# Edits to a nanobody against the PTS system cellobiose-specific IIA component

The target was the PTS system cellobiose-specific IIA component from the Terrabacteria group.

Target sequence: MEGLELTCFQIISNVGGARSCFIEAIQQAKAKDFEKAQKSIEEGEAFFTEGHHAHAQLIQSEANGELSNITLLLIHAEDQLMSAEAFKILANEFIDVYKQIG

Starting nanobody, numbered sequentially along the chain: QLQLQESGPGLVKPSETLSLTCTVSGGSVSDFDYLWGWIRQPPGKGLEWIGHIYFLGFTEYNPSLENRVTISVDTSKNQFSLKLSSVTAADTAVYYCARLTFREVLRGDSGSGYRGQGTLVTVSS

Predicted starting complex, target first:
Amino acid sequence: MEGLELTCFQIISNVGGARSCFIEAIQQAKAKDFEKAQKSIEEGEAFFTEGHHAHAQLIQSEANGELSNITLLLIHAEDQLMSAEAFKILANEFIDVYKQIG
Amino acid sequence: QLQLQESGPGLVKPSETLSLTCTVSGGSVSDFDYLWGWIRQPPGKGLEWIGHIYFLGFTEYNPSLENRVTISVDTSKNQFSLKLSSVTAADTAVYYCARLTFREVLRGDSGSGYRGQGTLVTVSS
């Protein structure tokens, strides 16, 4: 696998893992297990940080002129980063909501 | 309702290629939240992850098998498949297809994914 394609999949994998953690945190909060929900948030944030580290390599590749073609994989890496950030925010909001109801 | 159904021959001769297909219903192999994998359990042993595929074509394989394994996806049929070449008696196992999350894969916990019922493949003359 070429270095750029590997970098894109490292973004996708880590932020996909982060999003999975944030989604699970919402379900744990729905079940009123707020301690597990918070642990899931923390795990998700760790993966999200790793996704941003990989994304920095993509930014460097563009600065070095190494992005010769835009591919579906590249676009997907960028859209998954945005999606995971949205779920991070929403998961924290849903936890707050579930703490107040019921 | 997500359902995963394994299909393929139950008996394979040594040195030939084991070929299985997983048909997905109640969900989509193109779902970007998931990876699609194969896991096996040899008689009397634990589960062994074989590999998985993301619908855009990226694959990861168990290093012990990577020289013999190919996993592919056909989004138009909502299926993914396993080919394991040059089989020996050691490849006799119950084979499961699975839906995995990125978190499960990142934790090294691919055995905890949602699995089909499994299909026994026996390698024998």
């Amino acid at each position: 696998m070429e270095g750029l394609e590997l970098t894109c999949f490292q973004i996708i994998s880590n932020v996909g893992g982060a999003r999975s953690c944030f989604i699970e945190a919402i379900q744990q909060a729905k079940a009123k297990d707020f301690e597990k929900a918070q642990k899931s948030i923390e795990e998700g944030e760790a993966f999200f940080t790793e996704g941003h580290h990989a994304h920095a390599q993509l930014i460097q590749s563009e600065a070095n002129g190494e992005l010769s073609n835009i591919t579906l994989l590249l676009i997907h890496a960028e859209d998954q980063l945005m999606s995971a950030e949205a779920f991070k925010i929403l998961a924290n909001e849903f936890i707050d909501v579930y703490k107040q109801i019921g | 309702q997500l359902q995963l159904q394994e299909s393929g021959p139950g008996l394979v001769k040594p040195s030939e290629t084991l070929s299985l297909t997983c048909t997905v219903s109640g969900g989509s192999v193109s779902d970007f939240d998931y990876l699609w994998g194969w896991i096996r359990q040899p008689p009397g042993k634990g589960l062994e992850w074989i590999g998985h595929i993301y619908f855009l074509g990226f694959t990861e394989y168990n290093p012990s098998l990577e020289n013999r394994v190919t996993i592919s996806v056909d989004t138009s049929k909502n299926q993914f498949s396993l080919k394991l070449s040059s089989v020996t008696a050691a490849d006799t196992a119950v084979y499961y297809c699975a839906r995995l999350t990125f978190r499960e894969v990142l934790r090294g916990d691919s055995g905890s994914g949602y699995r089909g019922q499994g299909t026994l493949v026996t390698v024998s003359s």

All structures and binding outcomes described here were computed predictions, not measurements.

## Phe102 to Thr

Changing Phe102 to Thr in the binder's CDR3 was predicted to be harmful relative to the starting design, the initial reference. The ring had rested against target Ile12, Ser13 and Gly16, and the mutant could not be placed with confidence. Glycine leaves a hollow on a helix surface, which threonine was probably too small to cover.

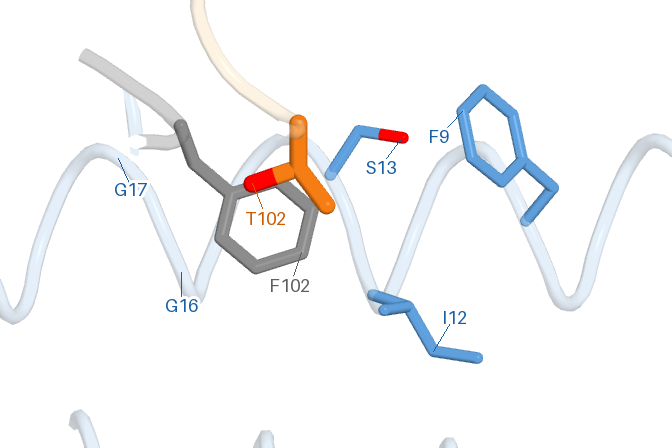
Phe102 to Thr near target Ile12, Ser13 and Gly16, with the old side chain gray, the new one orange and target residues blue. Dashes in these pictures mark polar contacts in a single prediction; only those that persist from model to model count as bonds in the text.

## Phe32 to Tyr

In CDR1, Phe32 to Tyr was predicted to be harmless but no improvement, so the reference stood. Phenylalanine had touched target Arg19, His76 and Gln80, whereas tyrosine kept only His76, suggesting that the other packing contributed little.

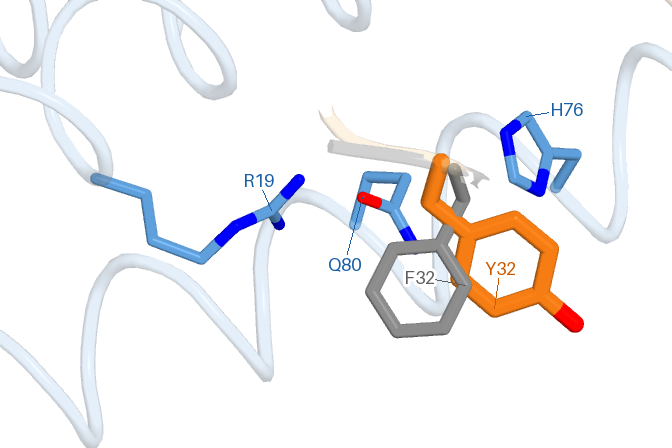
Phe32 to Tyr beside target Arg19, His76 and Gln80.

## Tyr54 to Gln

The CDR2 mutant Tyr54 to Gln underperformed in silico and was dropped. Tyrosine had packed against target Phe9, Ile12 and His76 and hydrogen-bonded to that histidine. No reliable pose emerged with glutamine, which can form hydrogen bonds but presumably could not replace the ring.

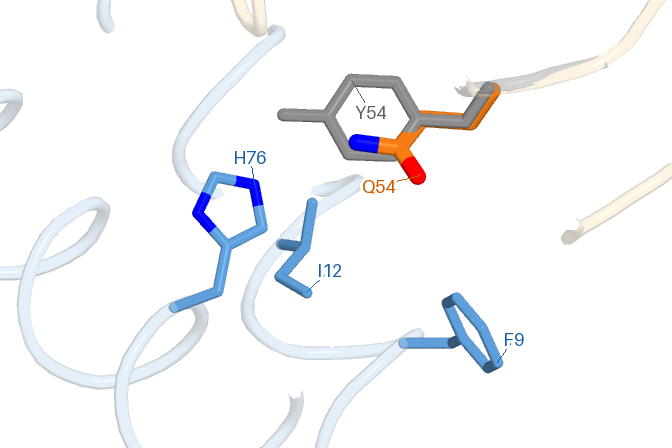
Tyr54 to Gln with target Phe9, Ile12 and His76.

## Phe32 to Thr and Arg103 to His

Pairing Phe32 to Thr with Arg103 to His made no appreciable difference in silico, and neither was kept. Binder Thr32 retained packing only with target His76. In CDR3, His103 gave up arginine's salt bridge to target Glu24 but stayed against Cys21, added packing with Gly17 and Ser20, and hydrogen-bonded to Ser20. Gains may have offset losses, or the lost contacts may have mattered little.

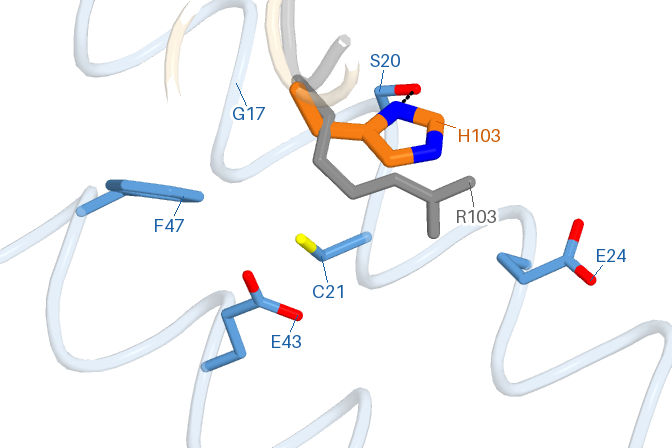
Arg103 to His among target Gly17, Ser20, Cys21 and Glu24.

## Leu35 to Tyr

Leu35 to Tyr, in CDR1, was predicted to be harmful and was discarded. The leucine had no consistent target contact and the mutant had no dependable pose, so contacts did not explain the result. The larger ring may have disturbed the binder's own loops.

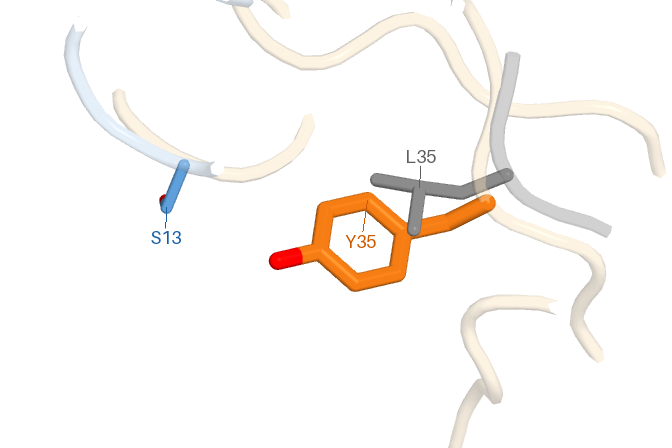
Leu35 to Tyr, shown with target Ser13.

## Tyr54 to His

With Tyr54 changed to His, the binder underperformed the reference in silico. The model gave no trustworthy placement to set against tyrosine's contacts with target Phe9, Ile12 and His76. Histidine, like glutamine, is smaller and more polar, so the site appeared to prefer tyrosine's reach and hydrophobic surface.

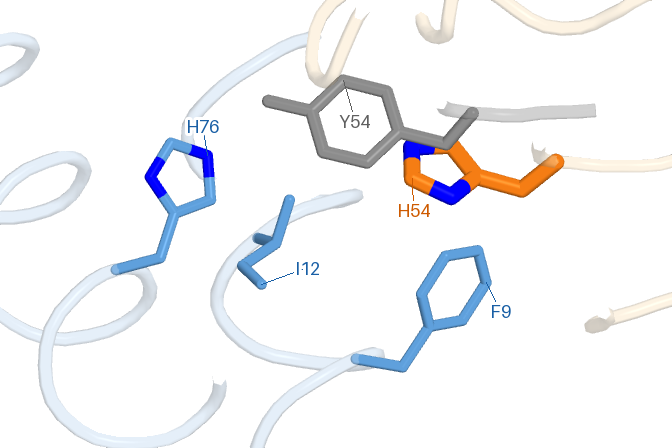
Tyr54 to His beside target Phe9, Ile12 and His76.

## Leu106 to Trp and Arg107 to Lys

The CDR3 edits Leu106 to Trp and Arg107 to Lys were together predicted to be harmful and were not retained. Leucine had leaned on target Phe47, and arginine had formed a salt bridge with target Glu43. The mutant's pose was uncertain. Either tryptophan's bulk or lysine's shorter reach could have been responsible.

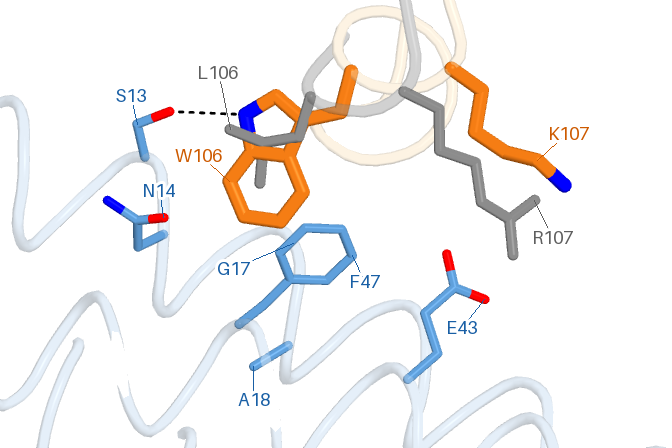
Leu106 to Trp and Arg107 to Lys near target Glu43 and Phe47.

## Phe58 to Tyr and Phe102 to Tyr

A mutant combining Phe58 to Tyr in CDR2 with Phe102 to Tyr underperformed in silico, leaving the reference unchanged. Binder Phe58 had contacted target Phe9, while binder Phe102 had covered target Ile12, Ser13 and Gly16. The altered complex could not be modelled reliably. Burying an unpaired hydroxyl might have been costly at either site.

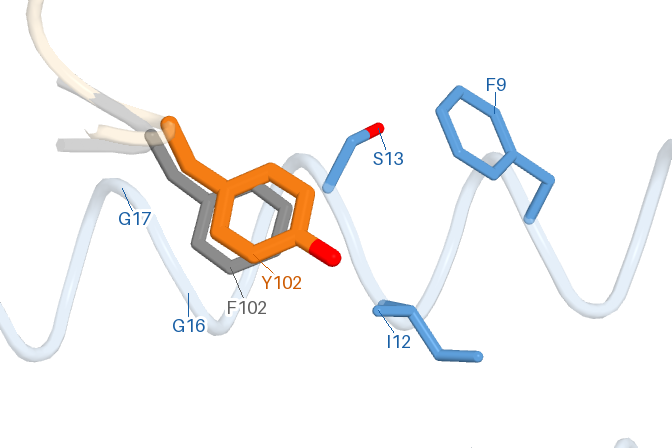
Phe102 to Tyr with target Ile12, Ser13 and Gly16.

## Phe32 to Ser and Thr101 to Asn

Together, Phe32 to Ser and Thr101 to Asn outperformed the starting design in silico, and this mutant became the reference. Ser32 only grazed target Arg19, His76 and Gln80, where the ring had packed. In CDR3, Thr101 had brushed target Ser20, and Asn101 made no lasting contact. These sparser contacts did not account for the gain, and neither edit could be credited alone.

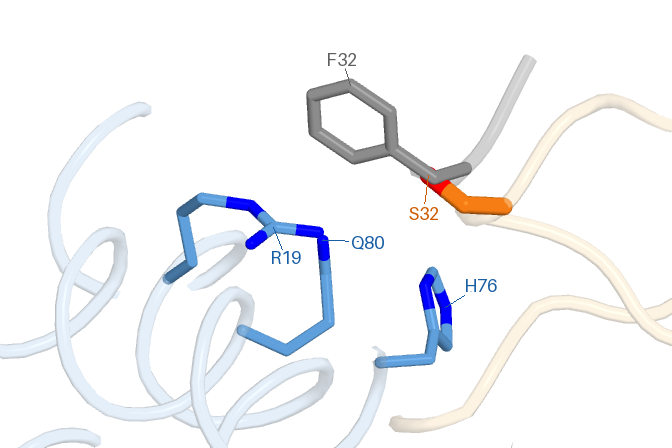
Phe32 to Ser near target Arg19, His76 and Gln80.

## Asp33 to Asn

Asp33 to Asn in CDR1 was predicted to be helpful and joined the reference. A salt bridge with target Arg19 became a hydrogen bond. Next door, binder Ser32 gained a backbone hydrogen bond to Arg19 and another hydrogen bond to target Gln80, although binder Phe102 lost its packing with target Ile12. The neutral amide may have let the loop settle into a polar network worth more than the charge pair.

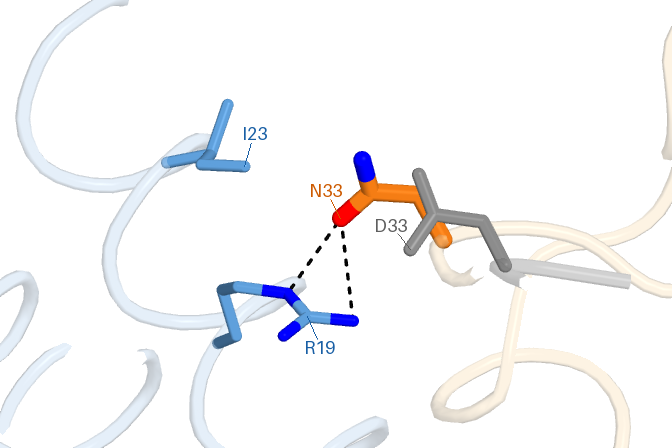
Asp33 to Asn beside target Arg19 and Ile23.

## Tyr54 to His and Leu56 to Trp

Combining Tyr54 to His with Leu56 to Trp was predicted to be very harmful, and both were set aside. The two original CDR2 residues had met target His76, with tyrosine also reaching Phe9 and Ile12. The mutant lacked a convincing pose. His54 had already been unfavorable in an earlier background, and tryptophan may have added crowding, though it was never tested alone.

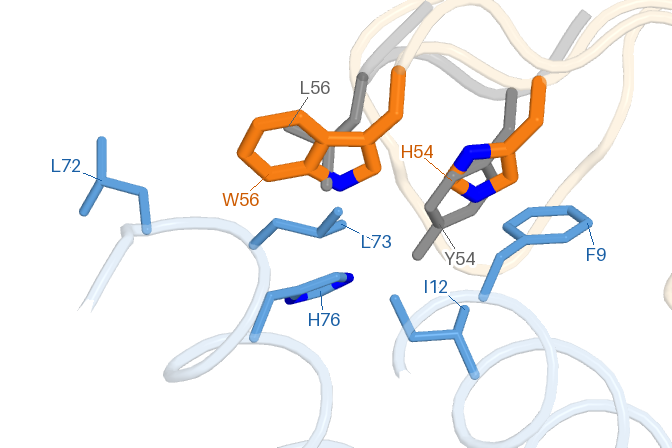
Tyr54 to His and Leu56 to Trp among target Phe9, Ile12, Leu72, Leu73 and His76.

## Asn33 to Arg and Phe58 to Val

The mutant with Asn33 to Arg and Phe58 to Val roughly matched the reference in silico and did not replace it. Arg33 lost the hydrogen bond to target Arg19, a residue of like charge. Val58 kept the ring's contacts with target Phe9 and Leu73 and added Met1. Binder Leu56 also gained target Leu72 and Leu73, and binder Phe102 recovered target Ile12, so extra packing may have balanced the polar loss.

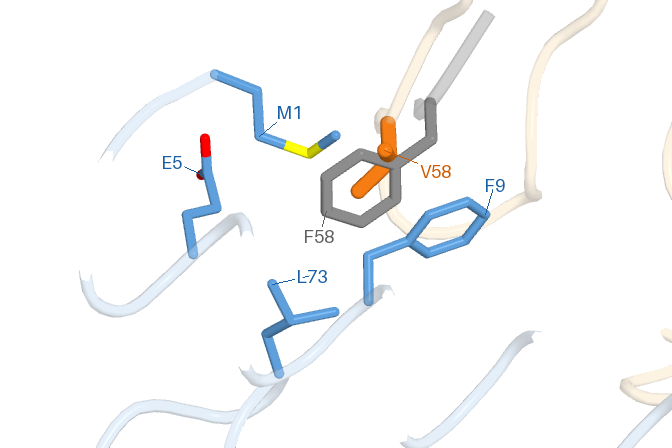
Phe58 to Val with target Met1, Glu5, Phe9 and Leu73.

## Phe102 to Trp

Phe102 to Trp outperformed the reference in silico and was carried forward. Phenylalanine had by then packed only against target Ser13 and Gly16, whereas tryptophan also reached Phe9 and Ile12. Binder Ser32 gained a further hydrogen bond to target Arg19, while binder Tyr54 lost its packing with target Phe9. The broad indole probably covered this stretch of helix more fully, offering surface that threonine lacked and tyrosine's hydroxyl would not supply.

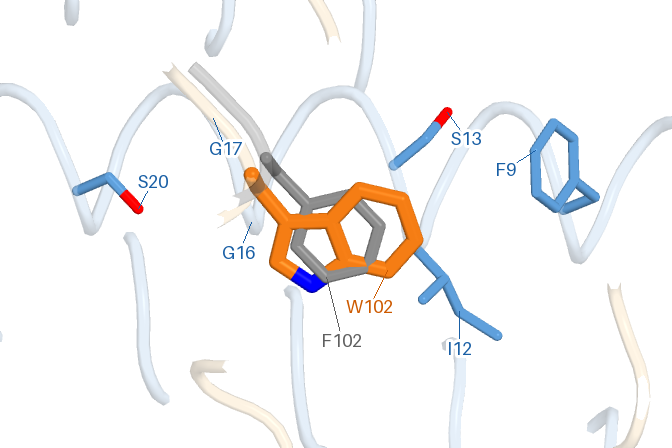
Phe102 to Trp against target Phe9, Ile12, Ser13 and Gly16.

## Asn101 to Gln

Lengthening Asn101 to Gln was predicted to be harmful, so asparagine stayed. In this comparison both amides only skimmed target Ser20, and the contacts offered no explanation.

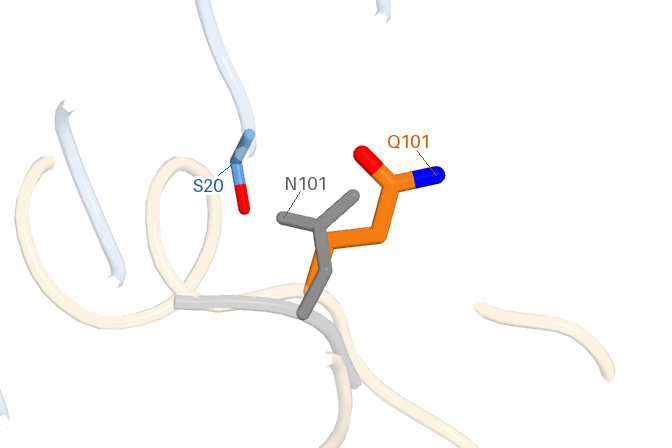
Asn101 to Gln near target Ser20.

## Phe58 to Val and Asn101 to Tyr

Phe58 to Val with Asn101 to Tyr underperformed by a wide margin in silico, and the reference held. Phe58 had spanned target Met1, Glu5, Phe9 and Leu73, of which valine kept Met1 and Phe9. Tyr101 lost even the faint contact with target Ser20. Valine had been tolerated in another pairing and Gln101 had not, which cast suspicion on bulk at position 101 without isolating it.

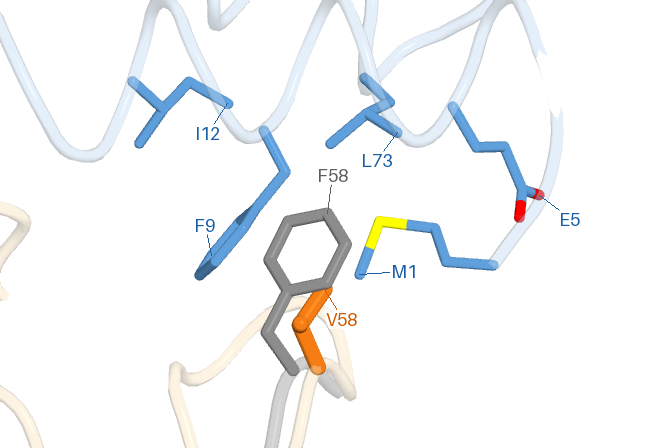
Phe58 to Val beside target Met1, Glu5, Phe9, Ile12 and Leu73.

## Arg103 to Ser

Arg103 to Ser was predicted to be harmless, but it brought no gain and was not adopted. In the reference, arginine packed against target Cys21 and no longer bridged to Glu24. Serine lightly touched target Gly17, Ser20 and Cys21, while binder Asn101 settled against Ser20. As with the histidine mutant, the positive charge appeared dispensable.

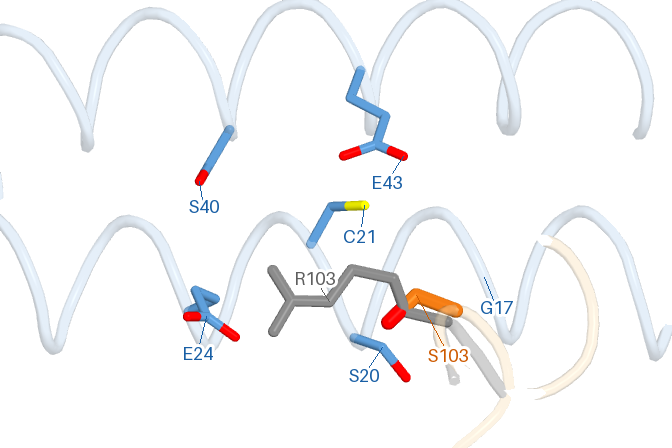
Arg103 to Ser among target Gly17, Ser20, Cys21 and Glu24.

## Phe32 to Ser, Asp33 to Asn, Thr101 to Asn and Phe102 to Trp

The best design overall carried these four edits. It far outperformed the starting nanobody in silico, and its interface was modelled with confidence.

Final sequence: QLQLQESGPGLVKPSETLSLTCTVSGGSVSDSNYLWGWIRQPPGKGLEWIGHIYFLGFTEYNPSLENRVTISVDTSKNQFSLKLSSVTAADTAVYYCARLNWREVLRGDSGSGYRGQGTLVTVSS

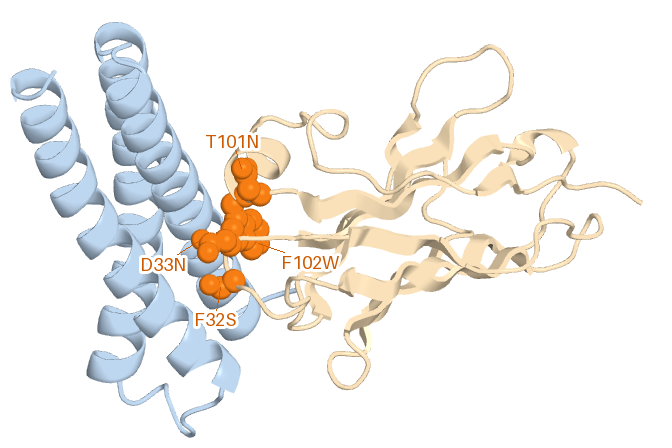
The whole final complex, with the target pale blue, the binder pale orange and the side chains that differ from the start as orange spheres.

The predictions favored large aromatic side chains over the target's helical face: binder Trp102 across target Phe9, Ile12, Ser13 and Gly16, and binder Tyr54 against target Ile12 and His76, with a hydrogen bond to the latter. Binder Phe55 and Leu56 also met His76, and a hydrophobic residue at binder position 58 covered target Met1, Phe9 and Leu73. Binder Leu106 on target Phe47 and binder Arg107 paired with target Glu43 looked worth preserving, though they were only edited together.

Near target Arg19 and Gln80, the predictions favored small, neutral hydrogen-bonding residues, namely binder Ser32 and Asn33. Binder positions 32 and 103 tolerated varied side chains, and the starting salt bridges to target Arg19 and Glu24 appeared unnecessary. The predictions argued against smaller polar residues at binder positions 54 and 102, tyrosine at 35, side chains larger than asparagine at 101, and hydroxyls added to both Phe58 and Phe102.